User: The target is a UPF0033 domain-containing protein from a Euryarchaeota archaeon. Where does this antibody Fv meet it?

Target: MAAPHSQVLDVLGTYCPVPVIETRRVIRGLSEPLELKLLTDDPETLHDIPALLERTGGKVLSVEDHEPGGWCLTLRLEPQKSA

Starting Fv: VH: QVQLQESGPGLVKPSETLSLTCTVSGGSISDSSHFWGWIRQPPGKGLEWIGSIYEIVITFYNPSLKSRVTISVDTSKNQFSLKMNSMTAADTAVYYCAREEIPVFFINSGEPQPKDYYWGQGTLVTVSS VL: QSALTQPPSVSGAPGQRVAISCTGSSANGGVSFRVHWYQQLPRTAPKLLIYGNNYRPSGVPDRFSGSQSGTSASLVITGLQPEDEADYFCQSFDRKRREKVFGTGTKVTVL

Predicted starting complex, target first:
Amino acid sequence: MAAPHSQVLDVLGTYCPVPVIETRRVIRGLSEPLELKLLTDDPETLHDIPALLERTGGKVLSVEDHEPGGWCLTLRLEPQKSA
Amino acid sequence: QVQLQESGPGLVKPSETLSLTCTVSGGSISDSSHFWGWIRQPPGKGLEWIGSIYEIVITFYNPSLKSRVTISVDTSKNQFSLKMNSMTAADTAVYYCAREEIPVFFINSGEPQPKDYYWGQGTLVTVSS
Amino acid sequence: QSALTQPPSVSGAPGQRVAISCTGSSANGGVSFRVHWYQQLPRTAPKLLIYGNNYRPSGVPDRFSGSQSGTSASLVITGLQPEDEADYFCQSFDRKRREKVFGTGTKVTVL
């Protein structure tokens, strides 16, 4: 089984609302579903991203510790309807 | 190539307000996910972050300076500005504007996308007492 | 409070390796593990040298490298050259104070 391609959004060293805004920017640009790894060291991200994904039809697949610090959230993102 | 240039007075009297402008060329301040910031360096000393603006309207300020600092954007002139009230001799420094780091987006588990990062040349502001 | 501490100076002969440490406080709950490095030549603006612990911007020689272990970050210069004589600053983010913080700075002297 070949390893899947993955994409990473690295927002370590930023703070609210940057992680949510940058994740939403990725969502707005989608034409197809995406699995994304989000790297954050802002604990507010752990609450804000699930809320964003609930509103946009995606979901958090996992949350893991990130060495040397912070978290790696694996996300399933969905394209949005547009006009 | 993106270029940044500071402009404003080199001399400010104590208790007056410093007003600096950073003119951005070679790119648009309004159509990217960049931080636009001000950093200062007193002569012979280290660097101090003053504040940044993100998405044109979201400001972040150094807590020790927040009560007297305002950063704003004029998109029609492709500029962002710093106002700092109540200047004292301790505020004498070289003031830099900068386009700060942006989030990295990796494609296909490859290397990070290249980051371009730019500082202005700096402008010395002296507060004479 | 939220300080990034660097040695005040390091030195080396041409061709040698020097390392500069950047250490956050022991209560690392406030300081991000995302560290950037700047080179400041005399009378010039700082130049981004390393971002995100270990990535080099375009145009930075590969003799500059960054790493992180635990609560410390390190900048390594191999094959030291006379033009590397400069001040070097690390930079990170203090989460509690919500502020970007620069390290205390290190002067590199080439002997």
């Amino acid at each position: 089984m070949a390893a899947p391609h993955s994409q990473v959004l690295d927002v370590l060293g930023t703070y609210c609302p940057v992680p949510v805004i940058e994740t939403r920017r990725v969502i707005r640009g989608l034409s197809e579903p995406l699995e994304l790894k989000l790297l954050t060291d802002d604990p507010e991200t752990l609450h804000d991203i699930p809320a964003l994904l609930e509103r946009t039809g995606g979901k958090v697949l996992s949350v893991e510790d990130h060495e040397p610090g912070g978290w790696c959230l694996t996300l399933r993102l969905e394209p949005q309807k547009s006009a | 190539q993106v270029q940044l240039q500071e402009s404003g007075p080199g001399l400010v009297k104590p208790s007056e307000t410093l007003s600096l402008t950073c003119t951005v060329s070679g790119g648009s301040i309004s159509d990217s996910s960049h931080f636009w910031g001000w950093i200062r360096q007193p002569p012979g000393k280290g660097l101090e972050w003053i504040g940044s603006i993100y998405e044109i309207v979201i400001t972040f300020y150094n807590p020790s300076l927040k009560s007297r600092v305002t950063i704003s954007v004029d998109t029609s002139k492709n500029q962002f500005s710093l106002k700092m009230n109540s200047m004292t001799a301790a505020d004498t420094a070289v003031y830099y504007c900068a386009r700060e780091e942006i989030p990295v987006f990796f494609i296909n588990s490859g290397e990070p996308q290249p980051k371009d990062y730019y500082w202005g040349q700096g402008t010395l502001v002296t507060v004479s007492s | 409070q939220s300080a990034l501490t660097q040695p005040p100076s390091v030195s080396g002969a041409p061709g040698q390796r020097v390392a500069i440490s950047c250490t956050g406080s022991s209560a690392n709950g406030g300081v991000s593990f995302r560290v950037h490095w700047y080179q400041q030549l005399p009378r010039t603006a700082p130049k981004l040298l390393i971002y995100g612990n270990n990535y080099r911007p375009s145009g930075v020689p590969d003799r500059f490298s960054g790493s992180q272990s635990g609560t410390s970050a390190s900048l390594v210069i191999t094959g030291l050259q006379p033009e590397d004589e400069a001040d070097y600053f690390c930079q990170s983010f203090d989460r509690k104070r919500r502020e970007k913080v620069f390290g205390t700075g290190t002067k590199v002297t080439v002997l």

Reply: The site spans a helix, an N-terminal strand and nearby loops. All structures and binding outcomes here are computed, not measured. Numbering is sequential along each chain. Antibody residues are labelled heavy or light; the rest are the target's. The template is the best design so far.

User: What does heavy Phe106Val/light Arg34Gln do?

Reply: Heavy Phe106 grazes Gln7 and Val8; light Arg34 salt-bridges Asp10 and touches Leu12. Computed binding goes down sharply. Neither new residue keeps steady contact and the pose changes, perhaps because bulk and charge are lost together.

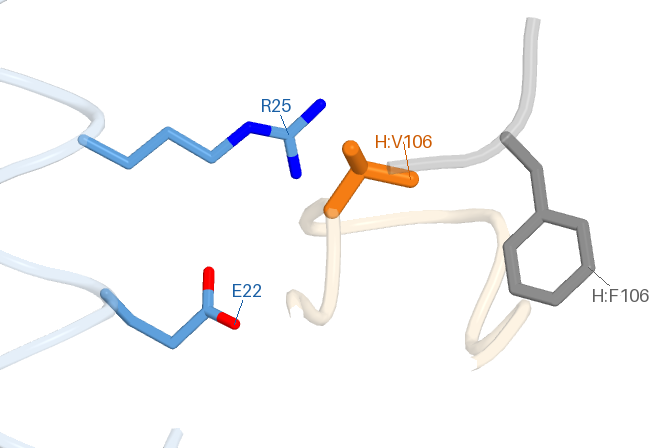
Heavy Phe106Val with Glu22 and Arg25, old binder overlaid on the new pose; old side chain gray, new orange, target blue. Throughout, dashed lines are the polar contacts of just the one model drawn; the text goes by what most predictions agree on, which may be fewer bonds.

User: And heavy Phe60Asn/heavy Phe105Glu/light Arg34Tyr?

Reply: Heavy Phe60 meets Tyr15 and Val18, heavy Phe105 brushes Val8 and Leu9, and light Arg34 pairs with Asp10. This design is inferior by the score. In a shifted pose, heavy Asn60 loses Val18, heavy Glu105 hydrogen-bonds Val8 backbone to backbone, and light Tyr34 hydrogen-bonds Asp10. Polar replacements may suit the phenylalanines' nonpolar neighbours poorly.

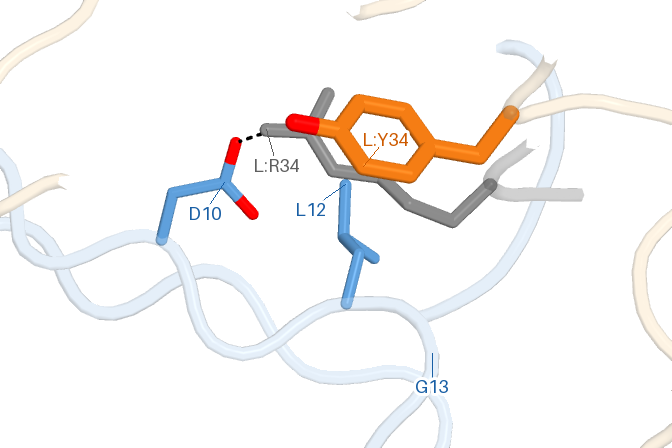
Light Arg34Tyr with Asp10, Leu12 and Gly13.

User: What about heavy Ser33Asp/light Phe93Thr?

Reply: Heavy Ser33 touches Arg25; light Phe93 covers Gly13 and Tyr15. The pair is predicted to diminish binding. Heavy Asp33 still touches Arg25, while light Thr93 keeps Tyr15 and hydrogen-bonds Gly13's backbone. These contacts don't explain the drop.

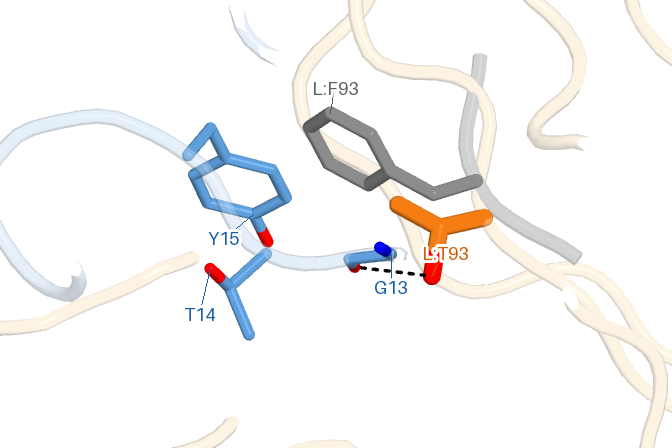
Light Phe93Thr with Gly13, Thr14 and Tyr15.

User: Light Phe33Arg/light Phe93Val/light Arg95His?

Reply: Light Phe33 rests on Pro68 and Gly69, light Phe93 on Gly13 and Tyr15; light Arg95 salt-bridges Asp41. Computed binding goes up, making this the template. Light Arg33 hydrogen-bonds Pro68's backbone, light Val93 keeps both partners, and light His95 hydrogen-bonds Asp41 and reaches Asp42. Heavy Ser33 also gains a hydrogen bond to Glu22. Together, these may outweigh the lost salt bridge.

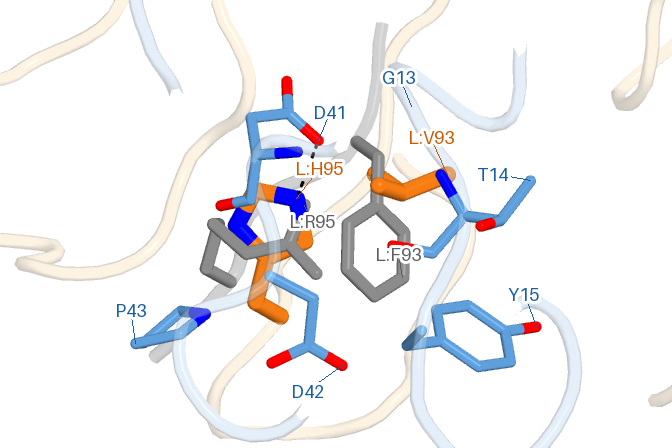
Light Arg95His/light Phe93Val with Gly13, Tyr15, Asp41 and Asp42.

User: How does heavy Tyr54Trp/light Glu99Gln fare?

Reply: Heavy Tyr54 lies against Val18 and Ile21 and hydrogen-bonds Glu22; light Glu99 skims Tyr15. By the score, the result is inferior. Heavy Trp54 keeps the packing, but neither it nor heavy Ser33 hydrogen-bonds Glu22, suggesting that tyrosine's hydroxyl matters.

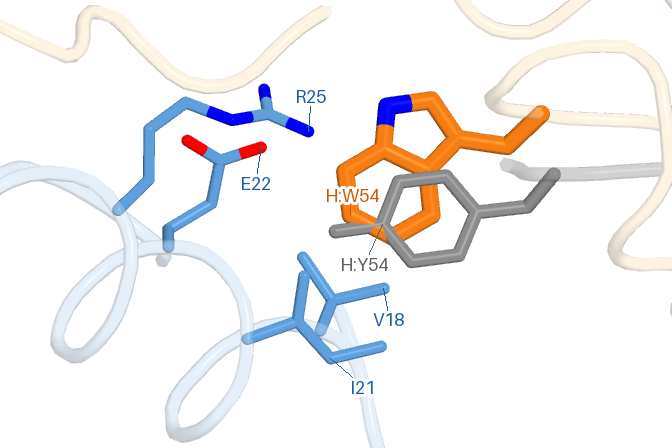
Heavy Tyr54Trp with Val18, Ile21 and Glu22.

User: And heavy Pro103Ala/heavy Phe106Tyr?

Reply: Heavy Pro103 only brushes the loop around Leu12; heavy Phe106 now contacts Gln7 and Leu9. These replacements are predicted to boost binding and join the template. Heavy Ala103 meets Glu22, while heavy Tyr106 and heavy Val104 form backbone hydrogen bonds with Val8 and Asp10 respectively. Removing proline's constraint may help CDR-H3 align with the target strand, though neither replacement is tested alone.

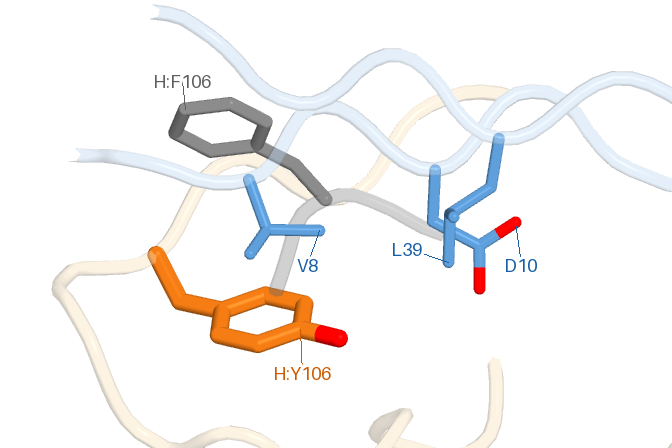
Heavy Phe106Tyr with Val8 and Asp10, old binder overlaid on the new pose.

User: Heavy Ile107Thr/light Arg34Tyr?

Reply: Heavy Ile107 touches His5 and Gln7; light Arg34 now salt-bridges Asp41 and contacts Leu12, Glu67 and Pro68. The design is superior by the score and becomes the template. Heavy Thr107 hydrogen-bonds Gln7. Light Tyr34 nestles among Leu12, Asp41, Pro68 and Gly69, hydrogen-bonding the Glu67 and Gly69 backbones. Both hydroxyls plausibly help; this tyrosine's earlier appearance involved another pose and other replacements.

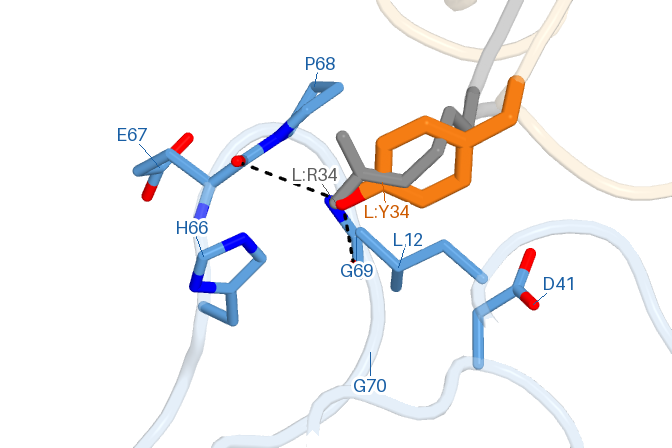
Light Arg34Tyr with Leu12, Asp41, Glu67, Pro68 and Gly69.

User: What about heavy Tyr54Asn/light Asp94Asn?

Reply: Heavy Tyr54 engages Val18, Ile21 and Glu22; light Asp94 hardly reaches Tyr15. Computed binding goes down steeply. Heavy Asn54 merely grazes Arg25 and light Asn94 stays peripheral, so losing the ring against the helix is the likelier cause.

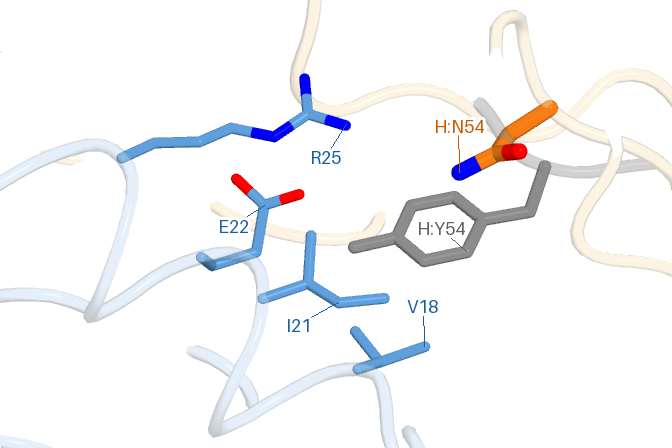
Heavy Tyr54Asn with Val18, Ile21, Glu22 and Arg25.

User: Heavy Ser32Arg/light Tyr34Val?

Reply: Heavy Ser32 touches Arg25; light Tyr34 spans Leu12, Asp41 and the Pro68 loop. Computed binding is essentially unchanged, and the template stays. Heavy Arg32 brings like charge near Arg25; light Val34 keeps only Asp41 and Gly69. New contacts, including a light Tyr51 hydrogen bond to Asp10, may compensate.

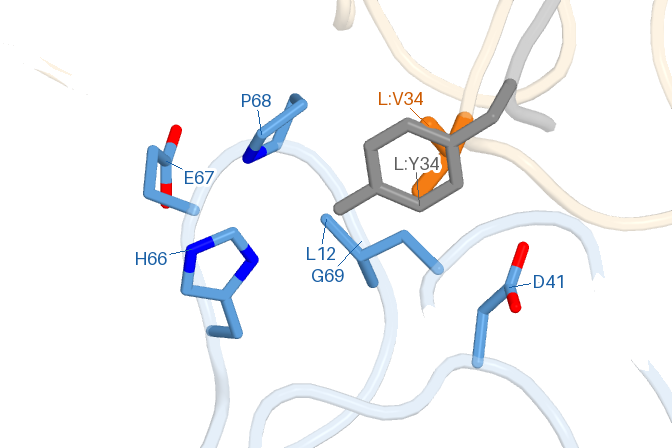
Light Tyr34Val with Leu12, Asp41 and Gly69.

User: And heavy Phe60Pro/light His95Lys?

Reply: Heavy Phe60 sits on Tyr15 and Pro17; light His95 hydrogen-bonds Asp41 and Thr14's backbone. This design is far inferior by the score. Heavy Pro60 scarcely meets Tyr15, and light Lys95 salt-bridges Asp41 but loses Thr14 and Asp42. Charge pairing apparently cannot offset those losses.

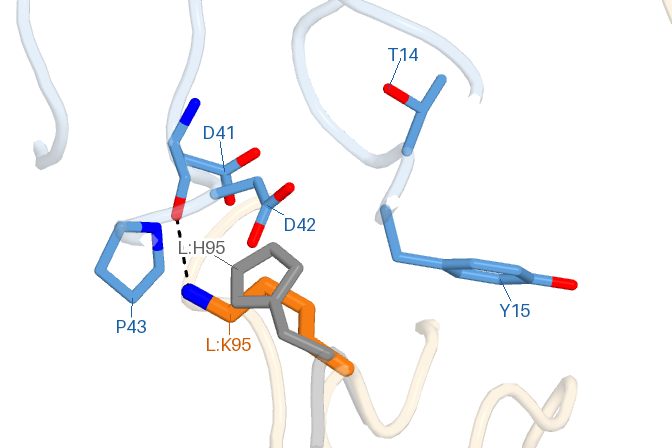
Light His95Lys with Thr14, Asp41 and Asp42.

User: What happens with heavy Ser33Asn/heavy Lys115Leu?

Reply: Heavy Ser33 hydrogen-bonds Glu22; heavy Lys115 salt-bridges Asp10 and hydrogen-bonds the Asp10 and Leu12 backbones. The pair is predicted to diminish binding greatly. Heavy Asn33 only skims the helix and heavy Leu115 has no lasting contact, probably because leucine lacks lysine's charged donor group.

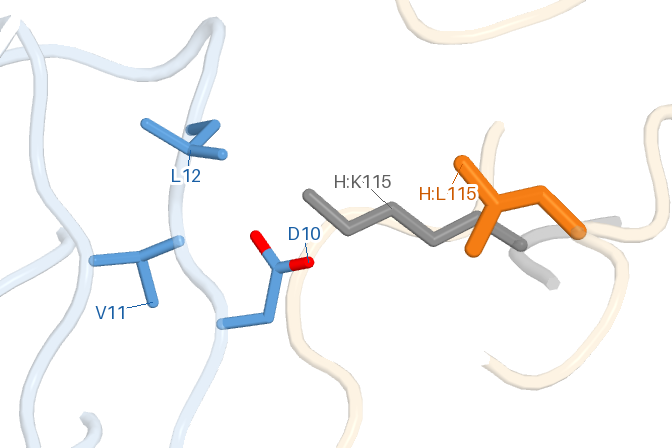
Heavy Lys115Leu with Asp10, Val11 and Leu12.

User: Heavy Phe35Val/heavy Asn108Leu/light Arg98Lys?

Reply: Heavy Phe35 touches Tyr15 and Val18, heavy Asn108 pairs backbones with Ser6, and light Arg98 meets Tyr15 and Cys16. Computed binding goes down. Heavy Leu108 adds packing and light Lys98 keeps Tyr15, but heavy Val35 loses both partners, which may be the greater effect.

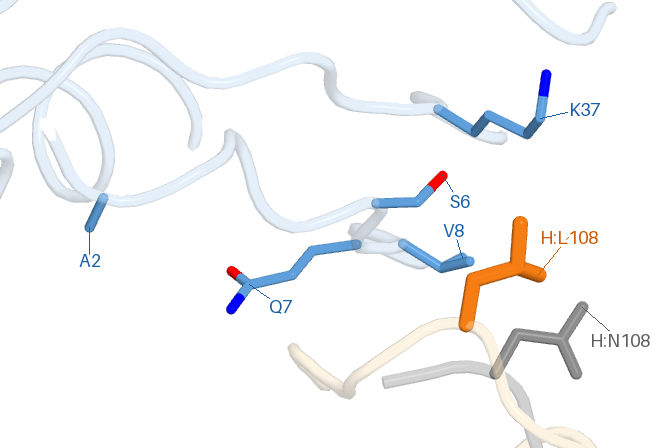
Heavy Asn108Leu with Ser6, Val8 and Lys37.

User: How about heavy Ser32Gln/heavy Ile102Asp?

Reply: Heavy Ser32 meets Arg25; heavy Ile102 lies against Thr14, Val18 and Glu22. By the score, this is greatly inferior. Heavy Gln32 disengages and heavy Asp102 just brushes Thr14. A carboxylate probably sits badly between nonpolar Val18 and acidic Glu22.

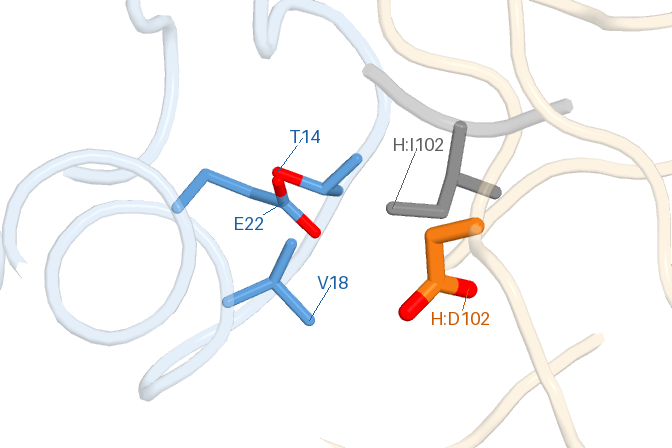
Heavy Ile102Asp with Thr14, Val18 and Glu22.

User: Heavy Phe60Trp/heavy Val104Leu/heavy Ser109Val?

Reply: Heavy Phe60 covers Tyr15 and Pro17, heavy Val104 pairs backbones with Asp10, and heavy Ser109 has no stable partner. Computed binding goes far down. Heavy Trp60 retains only Pro17 and heavy Leu104 loses Asp10, suggesting that extra bulk disturbs the fit.

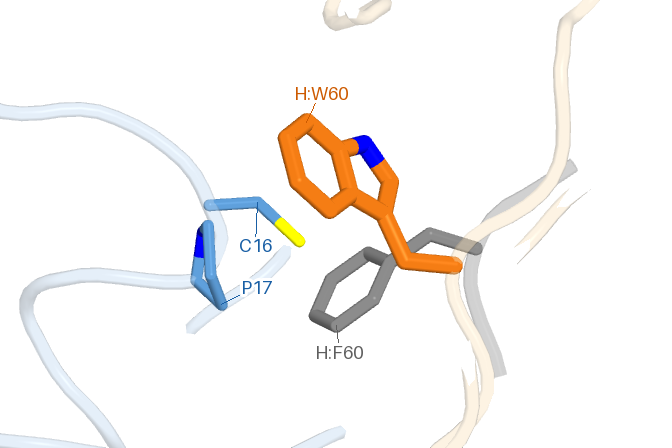
Heavy Phe60Trp with Cys16 and Pro17, old binder overlaid on the new pose.

User: And heavy Ser33Tyr/heavy Glu55Tyr?

Reply: Heavy Ser33 hydrogen-bonds Glu22; heavy Glu55 salt-bridges Arg25 but lies near like-charged Glu22. The replacements are predicted to diminish binding. Heavy Tyr33 hydrogen-bonds Arg25 and heavy Tyr55 touches Ile21, apparently a poor trade for the original polar bonds, even with the repulsion gone.

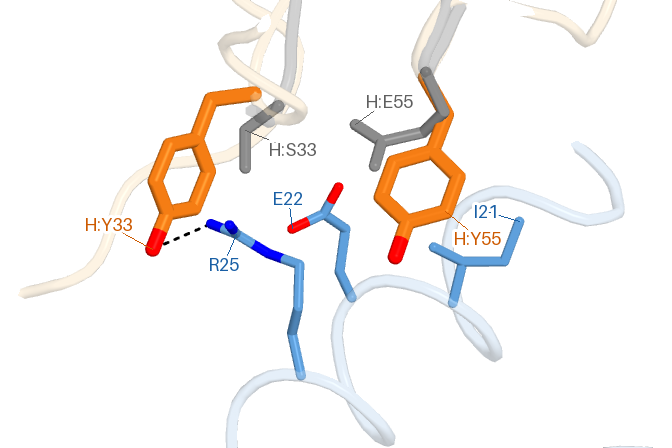
Heavy Glu55Tyr/heavy Ser33Tyr with Ile21, Glu22 and Arg25.

User: Heavy Phe60Ile/light Tyr51Asn?

Reply: Heavy Phe60 contacts Tyr15 and Pro17; light Tyr51 grazes Asp10. The design is inferior by the score. Heavy Ile60 keeps only Tyr15 and light Asn51 has no steady partner. Isoleucine may be too short to span both target rings.

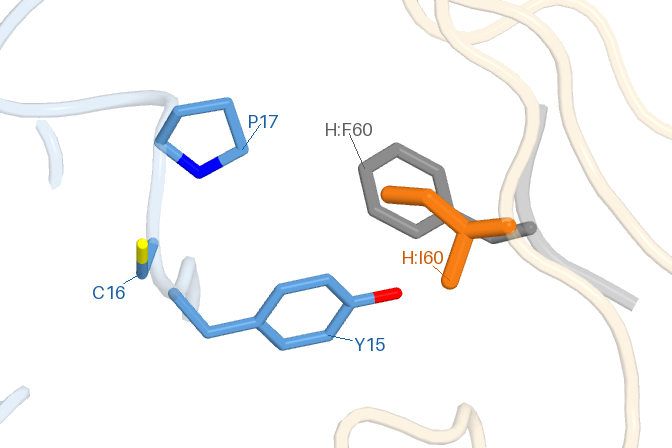
Heavy Phe60Ile with Tyr15, Cys16 and Pro17.

User: What about light Asn53Ser/light Val93Leu?

Reply: Light Asn53 skims Pro68; light Val93 touches Gly13 and Tyr15. Computed binding holds about level, so the template remains. Light Ser53 settles against Pro68 and light Leu93 keeps both partners, perhaps balancing the hydrogen bonds light Tyr34 loses.

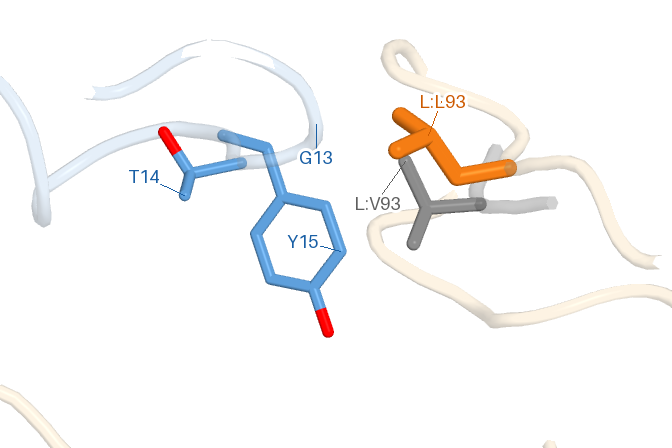
Light Val93Leu with Gly13, Thr14 and Tyr15.

User: And heavy Ser33Thr/light Tyr51Arg?

Reply: Heavy Ser33 hydrogen-bonds Glu22; light Tyr51 brushes Asp10. Computed binding goes down. Heavy Thr33 loses that bond, possibly hindered by its added methyl, and light Arg51 finds no salt bridge.

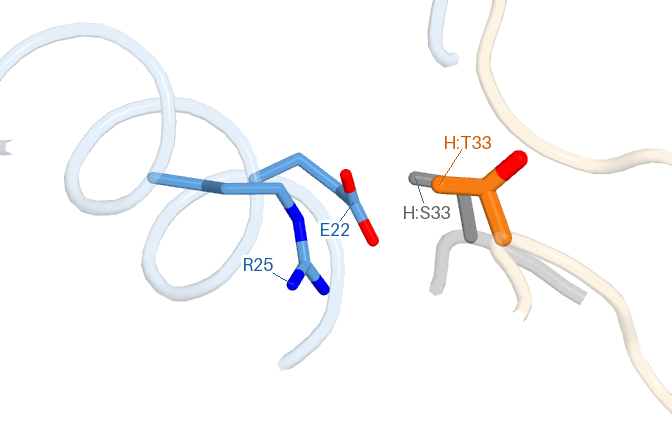
Heavy Ser33Thr with Glu22 and Arg25.

User: Which design is best overall, and what does this target want?

Reply: The template carrying heavy Pro103Ala/Phe106Tyr/Ile107Thr and light Phe33Arg/Arg34Tyr/Phe93Val/Arg95His is far superior to the start by the score, with a confidently predicted interface.

Its sequence: VH: QVQLQESGPGLVKPSETLSLTCTVSGGSISDSSHFWGWIRQPPGKGLEWIGSIYEIVITFYNPSLKSRVTISVDTSKNQFSLKMNSMTAADTAVYYCAREEIAVFYTNSGEPQPKDYYWGQGTLVTVSS VL: QSALTQPPSVSGAPGQRVAISCTGSSANGGVSRYVHWYQQLPRTAPKLLIYGNNYRPSGVPDRFSGSQSGTSASLVITGLQPEDEADYFCQSVDHKRREKVFGTGTKVTVL

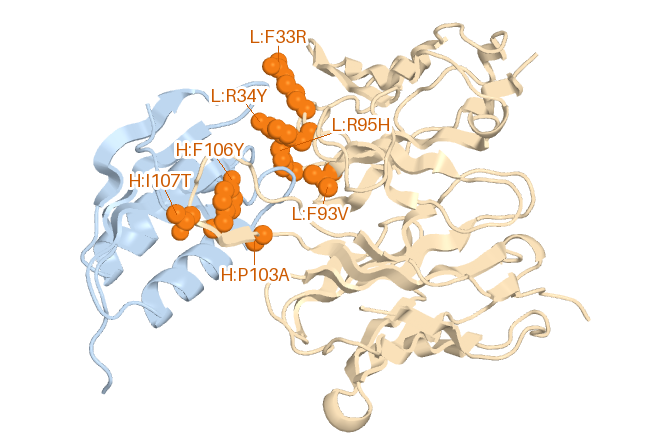
The final complex, target pale blue and binder pale orange, with side chains that differ from the start as orange spheres.

Because the replacements come in groups, individual preferences are inferred. Around the helix and Tyr15, the predictions favor phenylalanine at heavy 35 and 60, tyrosine at heavy 54, and nonpolar heavy Ile102. Small heavy Ser33 supplies a hydroxyl for Glu22, and acidic heavy Glu55 pairs with Arg25.

Along the strand, they favor backbone pairing through heavy 104, 106 and 108, a hydroxyl at heavy 107 for Gln7, and positive heavy Lys115 for Asp10. At the loops, they favor hydrogen bonding from light Arg33 and light His95, and valine or leucine at light 93. Tyrosine fits light 34, though valine appears tolerated.

They argue against enlarging heavy Ser33, replacing the rings at heavy 35, 54 or 60, placing an acid at heavy 102, or removing the charge at heavy 115.